# Tuning a minibinder against carbon monoxide dehydrogenase subunit G

The target is carbon monoxide dehydrogenase subunit G from Propionibacteriaceae: MKLDYTHSYDAAPETVAALLRNTAFLDDVATHAGATEHTVEVTADHTKLGMVLAVPGNLTKFIGSSIRINQVFRFEALRADGSIPGTVEVDVPGMPVEVNATAALTPRGARTEGRYTGDLTVRVPLFGKKIESQVEPFITDAFDGLERRATDWLSRKP

The starting design is a 66-residue minibinder: GPLKNSVKRGVAPIQLITLIGISIVIRARAKKFYAKIKDEKERKKKLEEVDEAPMKWIQSFIKGFQ

Backbone model:
């Protein structure tokens, strides 16, 4: 399944990349994702966010009582043109699911355009275009829903 | 502030797509688990019930970012 979306950030690329290395911010991301436990690892090479999600009771026979999702961000050095190349990788231990995406940060005046392009890979028998077409409208609605969240940030300021 | 929310919104689709992938795995495993049910109508009903739960799980995730 293809992933290709852009997002506009109200800061320079290096400021955006720095936020994705900020532990307090990543704790907040895990909380909003609904994690019951999480880990944050920041090194010179990457940022790793591990999250544990509880599995609904009627699904536990198929995937267990919880799942762990490991998300790794890597951002390269700031280029002369002001852009920052990067990647996002997602792995789900014990599950045949992974996400691999390019996460390019490009300056747009005082703002950044983040472009995320890549693939969701699910290695199961019978995975096909019918499943992809069933979920595509849902993904579109989810992106539209996320755009309405900016007001929460503004309501925290005096 | 607006930047922290904006960055969360920029990465949340990756997390959502991961949950969709997990839902596909759940359906594949449920199809195998229920393959022994002889009555096709009953088997399809069981598979439909499995599909509803992952969609509710995904909706709860989306609400967490709204």
């Amino acid at each position: 399944m293809k992933l290709d979306y852009t997002h506009s950030y109200d800061a320079a690329p290096e400021t955006v990349a720095a936020l994705l290395r900020n532990t307090a911010f990543l704790d907040d991301v895990a909380t909003h994702a609904g994690a019951t436990e999480h880990t944050v690892e920041v090194t010179a090479d990457h940022t790793k966010l591990g999250m544990v999600l509880a599995v609904p009771g009627n699904l536990t026979k198929f995937i267990g009582s919880s799942i762990r999702i490991n998300q790794v961000f890597r951002f390269e050095a700031l280029r002369a043109d002001g852009s920052i190349p990067g990647t996002v990788e997602v792995d789900v231990p014990g599950m045949p699911v992974e996400v691999n995406a390019t996460a390019a940060l490009t300056p747009r005046g005082a703002r950044t355009e983040g472009r995320y392009t890549g693939d969701l890979t699910v290695r199961v028998p019978l995975f096909g275009k019918k499943i992809e077409s069933q979920v595509e409208p849902f993904i579109t609605d989810a992106f539209d829903g996320l755009e309405r969240r900016a007001t929460d940030w503004l309501s925290r300021k005096p | 502030g607006p930047l922290k929310n904006s960055v969360k919104r920029g990465v949340a689709p990756i997390q959502l797509i991961t949950l969709i992938g997990i839902s596909i795995v759940i359906r594949a495993r449920a199809k195998k688990f229920y393959a022994k049910i002889k009555d096709e109508k009953e088997r399809k009903k069981k598979l439909e019930e499995v599909d509803e739960a992952p969609m509710k799980w995904i909706q709860s995730f989306i609400k967490g970012f709204q």

The site is a largely hydrophobic surface formed by target helices, strands and loops. The binder lays its long first helix along it, with a second helix alongside. All structures and binding outcomes here are computed, not measured in a lab.

Substitutions always refer to the binder, and each trial is compared with the running best, initially the starting design.

## 1. K4S/V7L

Q: In what direction, if any, would K4S/V7L move predicted binding?

A: Neither; it stays put. Serine gives up most of lysine's packing on target L19 and F25, while leucine trades target L20 for V16. Position 7 stays in hydrophobic company, which may explain the tolerance. Neither substitution is kept.

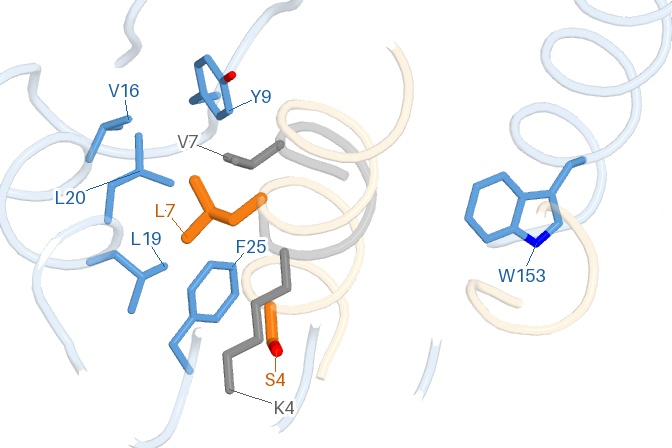
K4S and V7L near target V16, L19, L20 and F25, with old side chains gray, new ones orange and target residues blue. Each close-up shows one of several predicted models, with close polar atoms joined by dashes; the discussion ignores those that don't recur across predictions.

## 2. R9L/I24M

Q: Does R9L/I24M compromise predicted binding?

A: No, it matches the running best. Position 9 shifts from target R149 to A150, and methionine keeps target V122 but loses I131. These look like minor exchanges of packing, and neither is adopted.

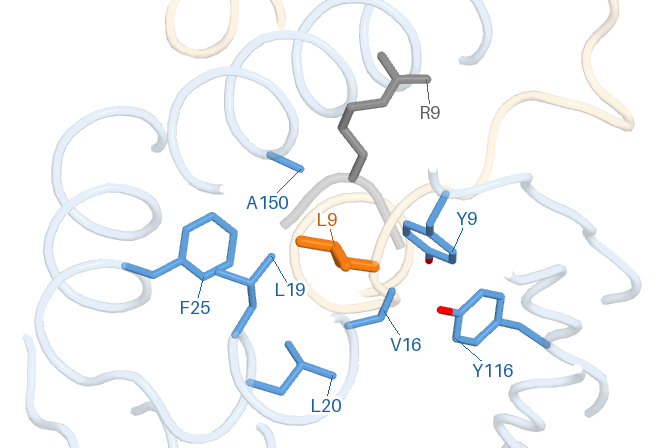
R9L near target A150, with the old binder laid onto the new pose.

## 3. R9K/Y34R

Q: Should R9K/Y34R go into an affinity-maturation round?

A: No; it is predicted to undermine binding severely. Binder R9 originally rests on target R149, and binder Y34 on target F62. The variant has no reliable pose, so its contacts are unknown. Losing aromatic packing on F62 is a plausible cause, though the pair can't be separated.

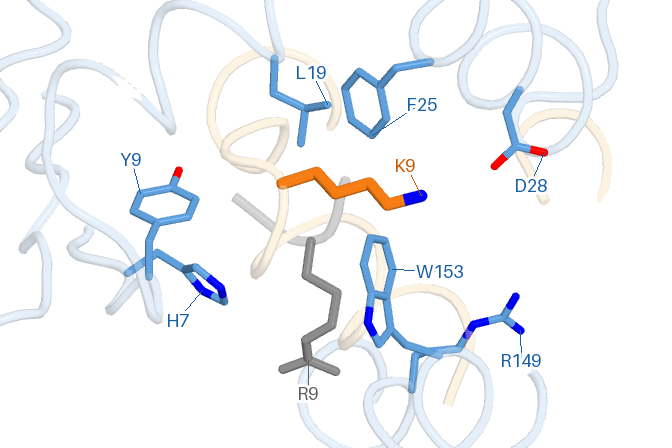
R9K near target R149, with the variant laid onto the earlier pose.

## 4. I14V/I58K

Q: What's the best estimate: does I14V/I58K strengthen, weaken or preserve binding?

A: It weakens predicted binding sharply and is dropped. Binder I14 sits against target L3 and V88, while binder I58 has no consistent target contact. With no dependable pose, we can only guess: valine may leave a gap, or lysine may disrupt a hydrophobic patch on the second helix.

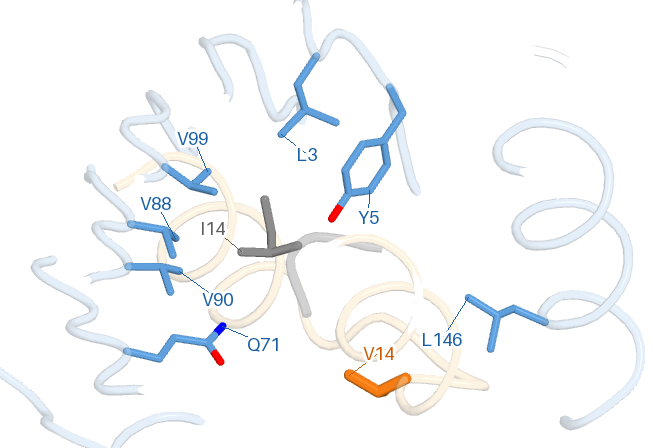
I14V near target L3 and V88, with the variant laid onto the earlier pose.

## 5. L16F/K63A

Q: How is predicted binding affected by L16F/K63A?

A: It isn't, really. Phenylalanine reaches beyond target A142 to F143 and L146, and position 63 stays off the target. The wider contact brings no evident gain, so the starting design stands.

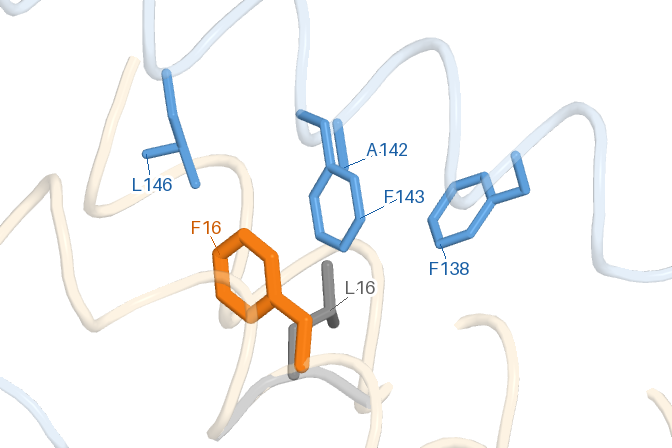
L16F beside target A142, F143 and L146.

## 6. V50E/F65I

Q: How does V50E/F65I compare with the running best in predicted affinity?

A: It matches closely and is left behind. Glutamate keeps target F62 and adds a salt bridge to target K61. Isoleucine holds target L146 but loses H32 and A33. The effects may cancel, or both may be small.

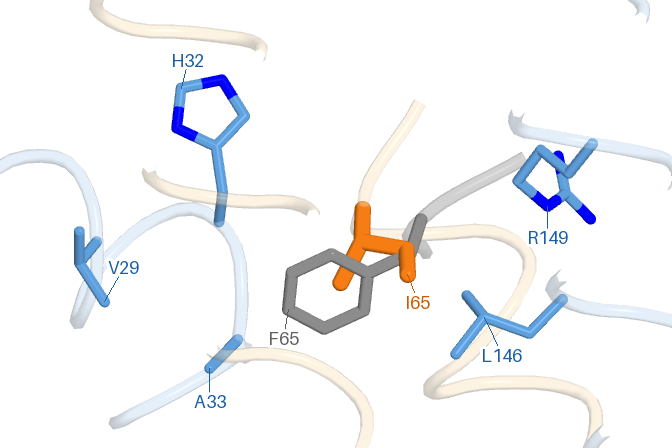
F65I near target H32, A33 and L146.

## 7. N5S/F65W

Q: Which way would N5S/F65W move modelled binding?

A: Nowhere much, so nothing carries forward. Serine only grazes target W153, where asparagine packs. Tryptophan retains target H32 but loses A33 and L146. Neither original side chain appears essential.

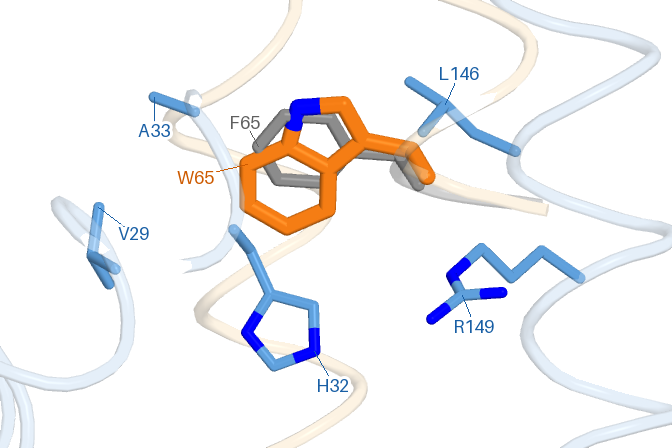
F65W near target H32, A33 and L146.

## 8. K4E/S60N

Q: Does K4E/S60N compromise predicted binding?

A: No, it's an improvement, and becomes the running best. Glutamate lies on target L19 and F25 just as lysine does, and position 60 stays clear of the target. Binder V25 picks up target V124, but the contacts don't really explain the gain.

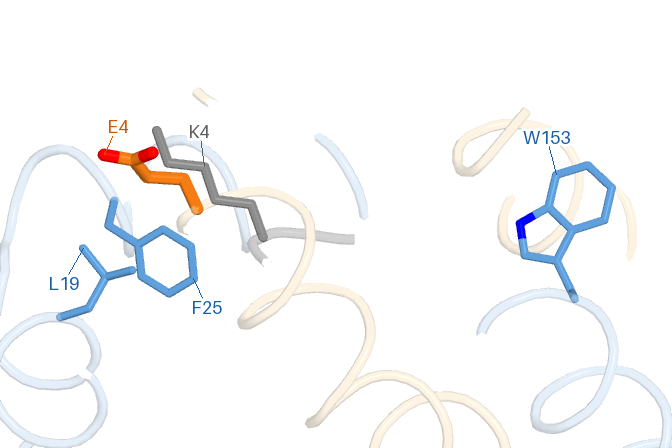
K4E beside target L19 and F25.

## 9. A28R/F65M

Q: Should A28R/F65M go forward for affinity maturation?

A: It's optional; predicted binding seems unaffected, and the pair isn't kept. Arginine retains target V124, reaches F127 and hydrogen-bonds to the P125 backbone. Methionine lets go of target H32, further suggesting that position 65 is forgiving.

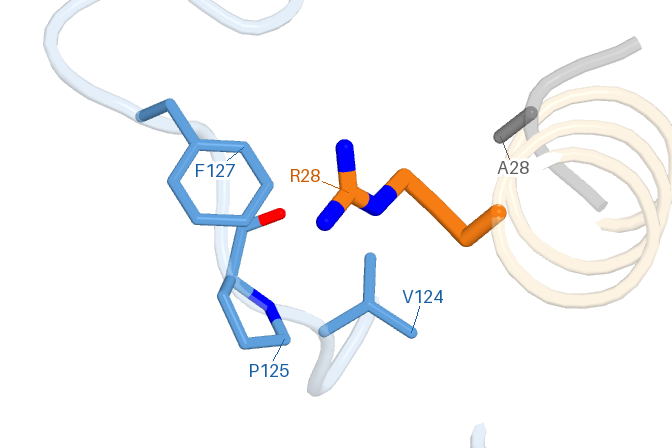
A28R beside target V124, P125 and F127.

## 10. P13A/I14F

Q: Is P13A/I14F estimated to strengthen, weaken or preserve binding?

A: It strengthens binding, by this estimate, and both substitutions are kept. Alanine adds target F143 to proline's contact with Y5. Phenylalanine meets target V88 and Y116, as isoleucine does in the running best. Nearby, binder V11 gains a backbone hydrogen bond to target Q71, while binder G10 loses one to target Y5.

Removing proline may relax the helix, and the larger ring may fill the space against the target's strands better. Either could account for the gain.

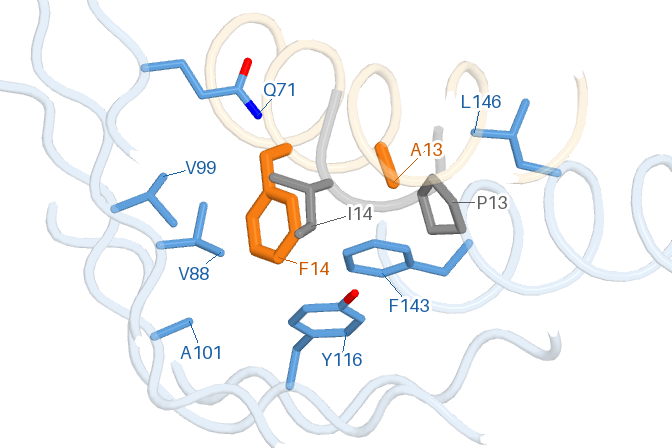
P13A and I14F among target V88, Y116 and F143.

## 11. K31E/P54S

Q: How is modelled binding affected by K31E/P54S?

A: Positively, giving a new running best. Glutamate brushes target L126 and F127, which lysine doesn't reach, while serine loosens proline's contact with target L59. Further along, binder M55 and I62 gain target F138 and A142, respectively. Losing proline may let the second helix settle, though neither substitution is tested alone.

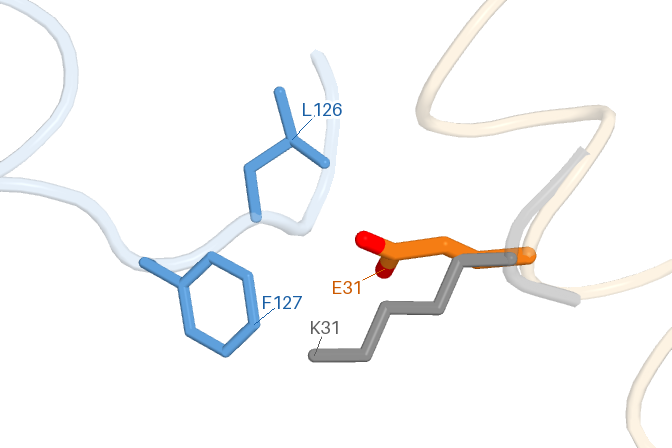
K31E near target L126 and F127.

## 12. E4D/F33R

Q: How does the predicted affinity of E4D/F33R compare with the running best?

A: It is about level, and isn't adopted. The shorter aspartate hardly reaches target L19 and F25, and binder S6 shifts its hydrogen bonding from target H7 and S8 to D10. Arginine preserves phenylalanine's packing on target K61 and F62, probably through its long aliphatic stem.

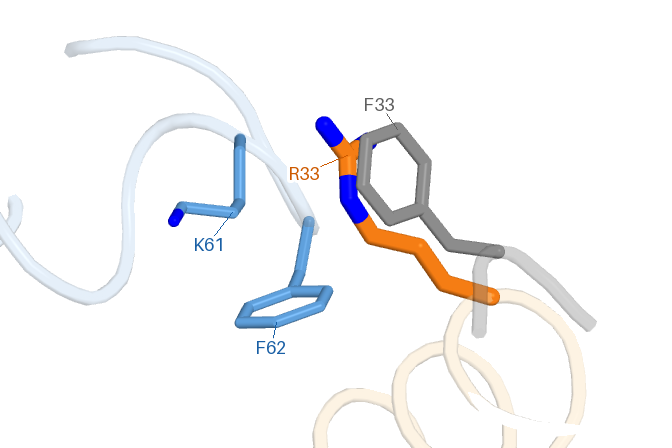
F33R beside target K61 and F62.

## 13. I17V/Q66N

Q: In what direction would I17V/Q66N move predicted binding?

A: Neither up nor down, so the running best stays. Valine keeps isoleucine's target partners, L3, L120 and F143, suggesting a smaller branched side chain suffices. At the binder's tip, asparagine meets target R149, where glutamine skims G145 and R148.

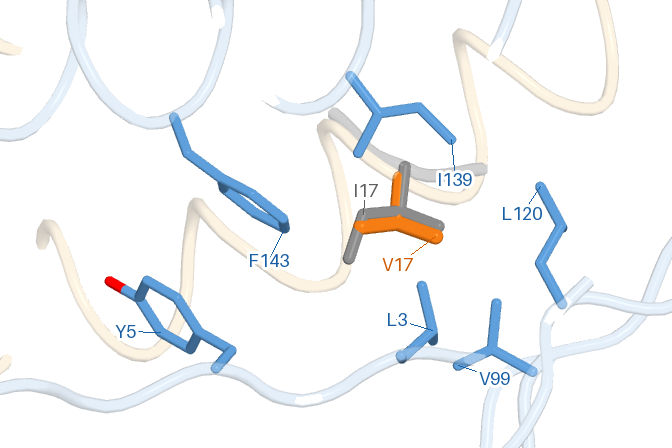
I17V among target L3, L120 and F143.

## 14. R9K/A28S

Q: Does R9K/A28S compromise computed binding?

A: No, it holds level, and isn't kept. Lysine rests on target L146 as arginine does, and serine keeps target V124 but loses L126. Tolerance of R9K here points toward Y34R as the problem in trial 3, although the surrounding design has changed.

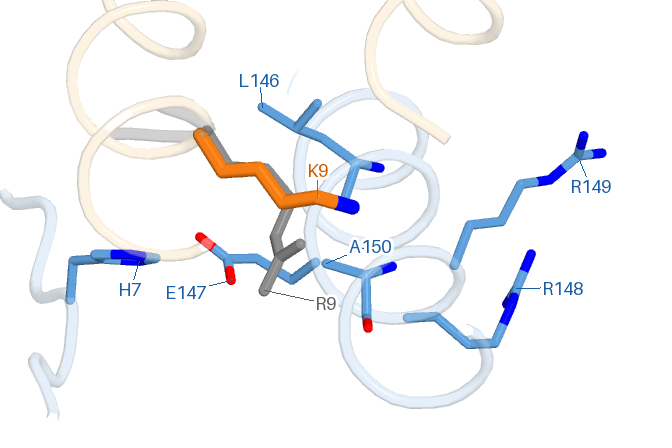
R9K near target L146.

## 15. V11I/R29E

Q: Should V11I/R29E enter a maturation round?

A: It's optional; predicted binding seems unchanged, and the running best remains. Isoleucine adds target L20 and F25 to valine's V29 and F73, but binder V7 loses L20. Glutamate still lies on target F62, without arginine's hydrogen bond to its backbone. Gains and losses may balance.

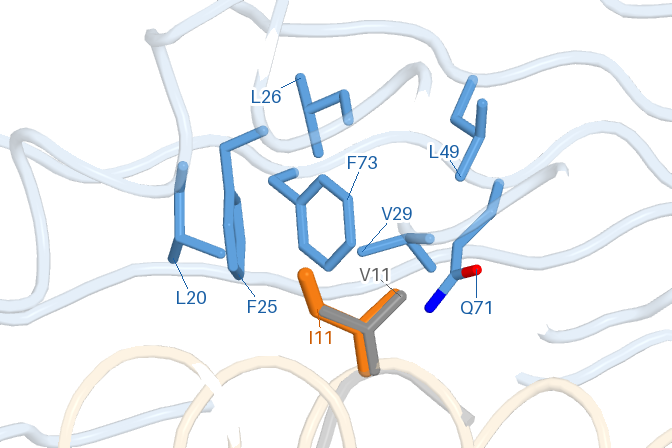
V11I among target L20, F25, V29 and F73.

## 16. A13L/Q59K

Q: What's the best estimate of how A13L/Q59K affects binding?

A: It preserves predicted binding, and isn't adopted. Leucine extends from target F143 to Y5 and L146, while lysine adds target L154 to glutamine's W153. Position 13 apparently has room for more bulk without needing it.

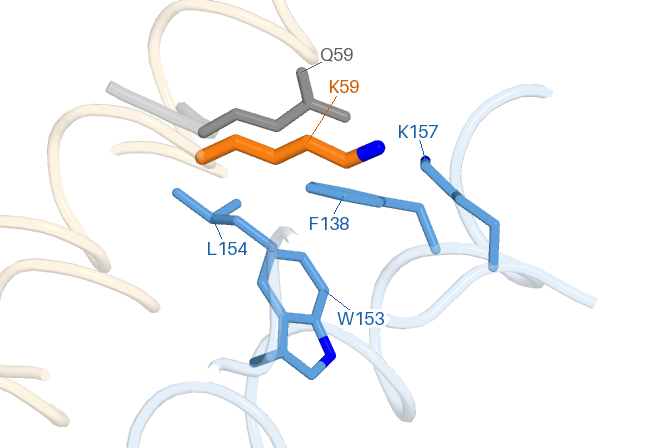
Q59K beside target W153 and L154.

## The best design

The overall best comes from trial 11 and carries K4E/P13A/I14F/K31E/P54S/S60N. It is predicted to bind far better than the start, with a confidently modelled interface.

Final sequence: GPLENSVKRGVAAFQLITLIGISIVIRARAEKFYAKIKDEKERKKKLEEVDEASMKWIQNFIKGFQ

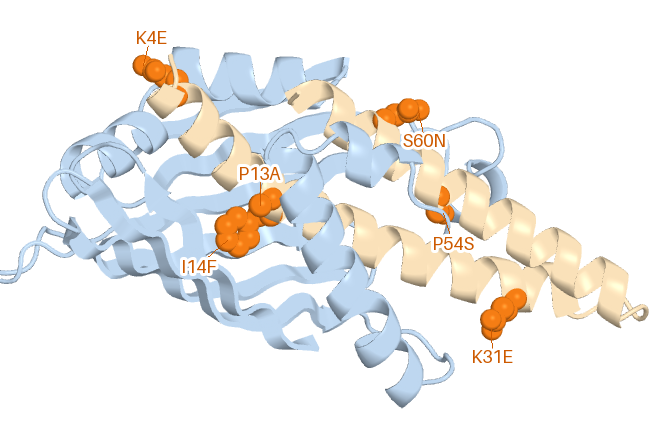
The final complex, with the target pale blue, the binder pale orange and side chains that differ from the start as orange spheres.

## What this target wants

The predictions favor a hydrophobic stripe along the binder's first helix. Positions 7 and 11 suit aliphatic side chains facing target F25 and F73, respectively. Position 14 suits phenylalanine against target V88, V99, A101 and Y116, and position 17 takes isoleucine or valine. Binder I20, I22, I24, V25, I26 and W57 extend the packing, while binder K8 and Q15 make polar links to target D28 and Q71. Of these last eight, only I24 is ever varied.

The favored designs also replace the helical prolines at 13 and 54 with alanine and serine, and carry glutamates at 4 and 31 and asparagine at 60, though each arrives as part of a pair. Positions 9, 28 and 65 look permissive, and extra contacts alone often bring no predicted gain.

Avoid R9K/Y34R and I14V/I58K. The cautious reading of the predictions is to keep an aromatic at 34 against target F62, a bulky hydrophobe at 14, and a nonpolar side chain at 58, which meets target F138 in the final model.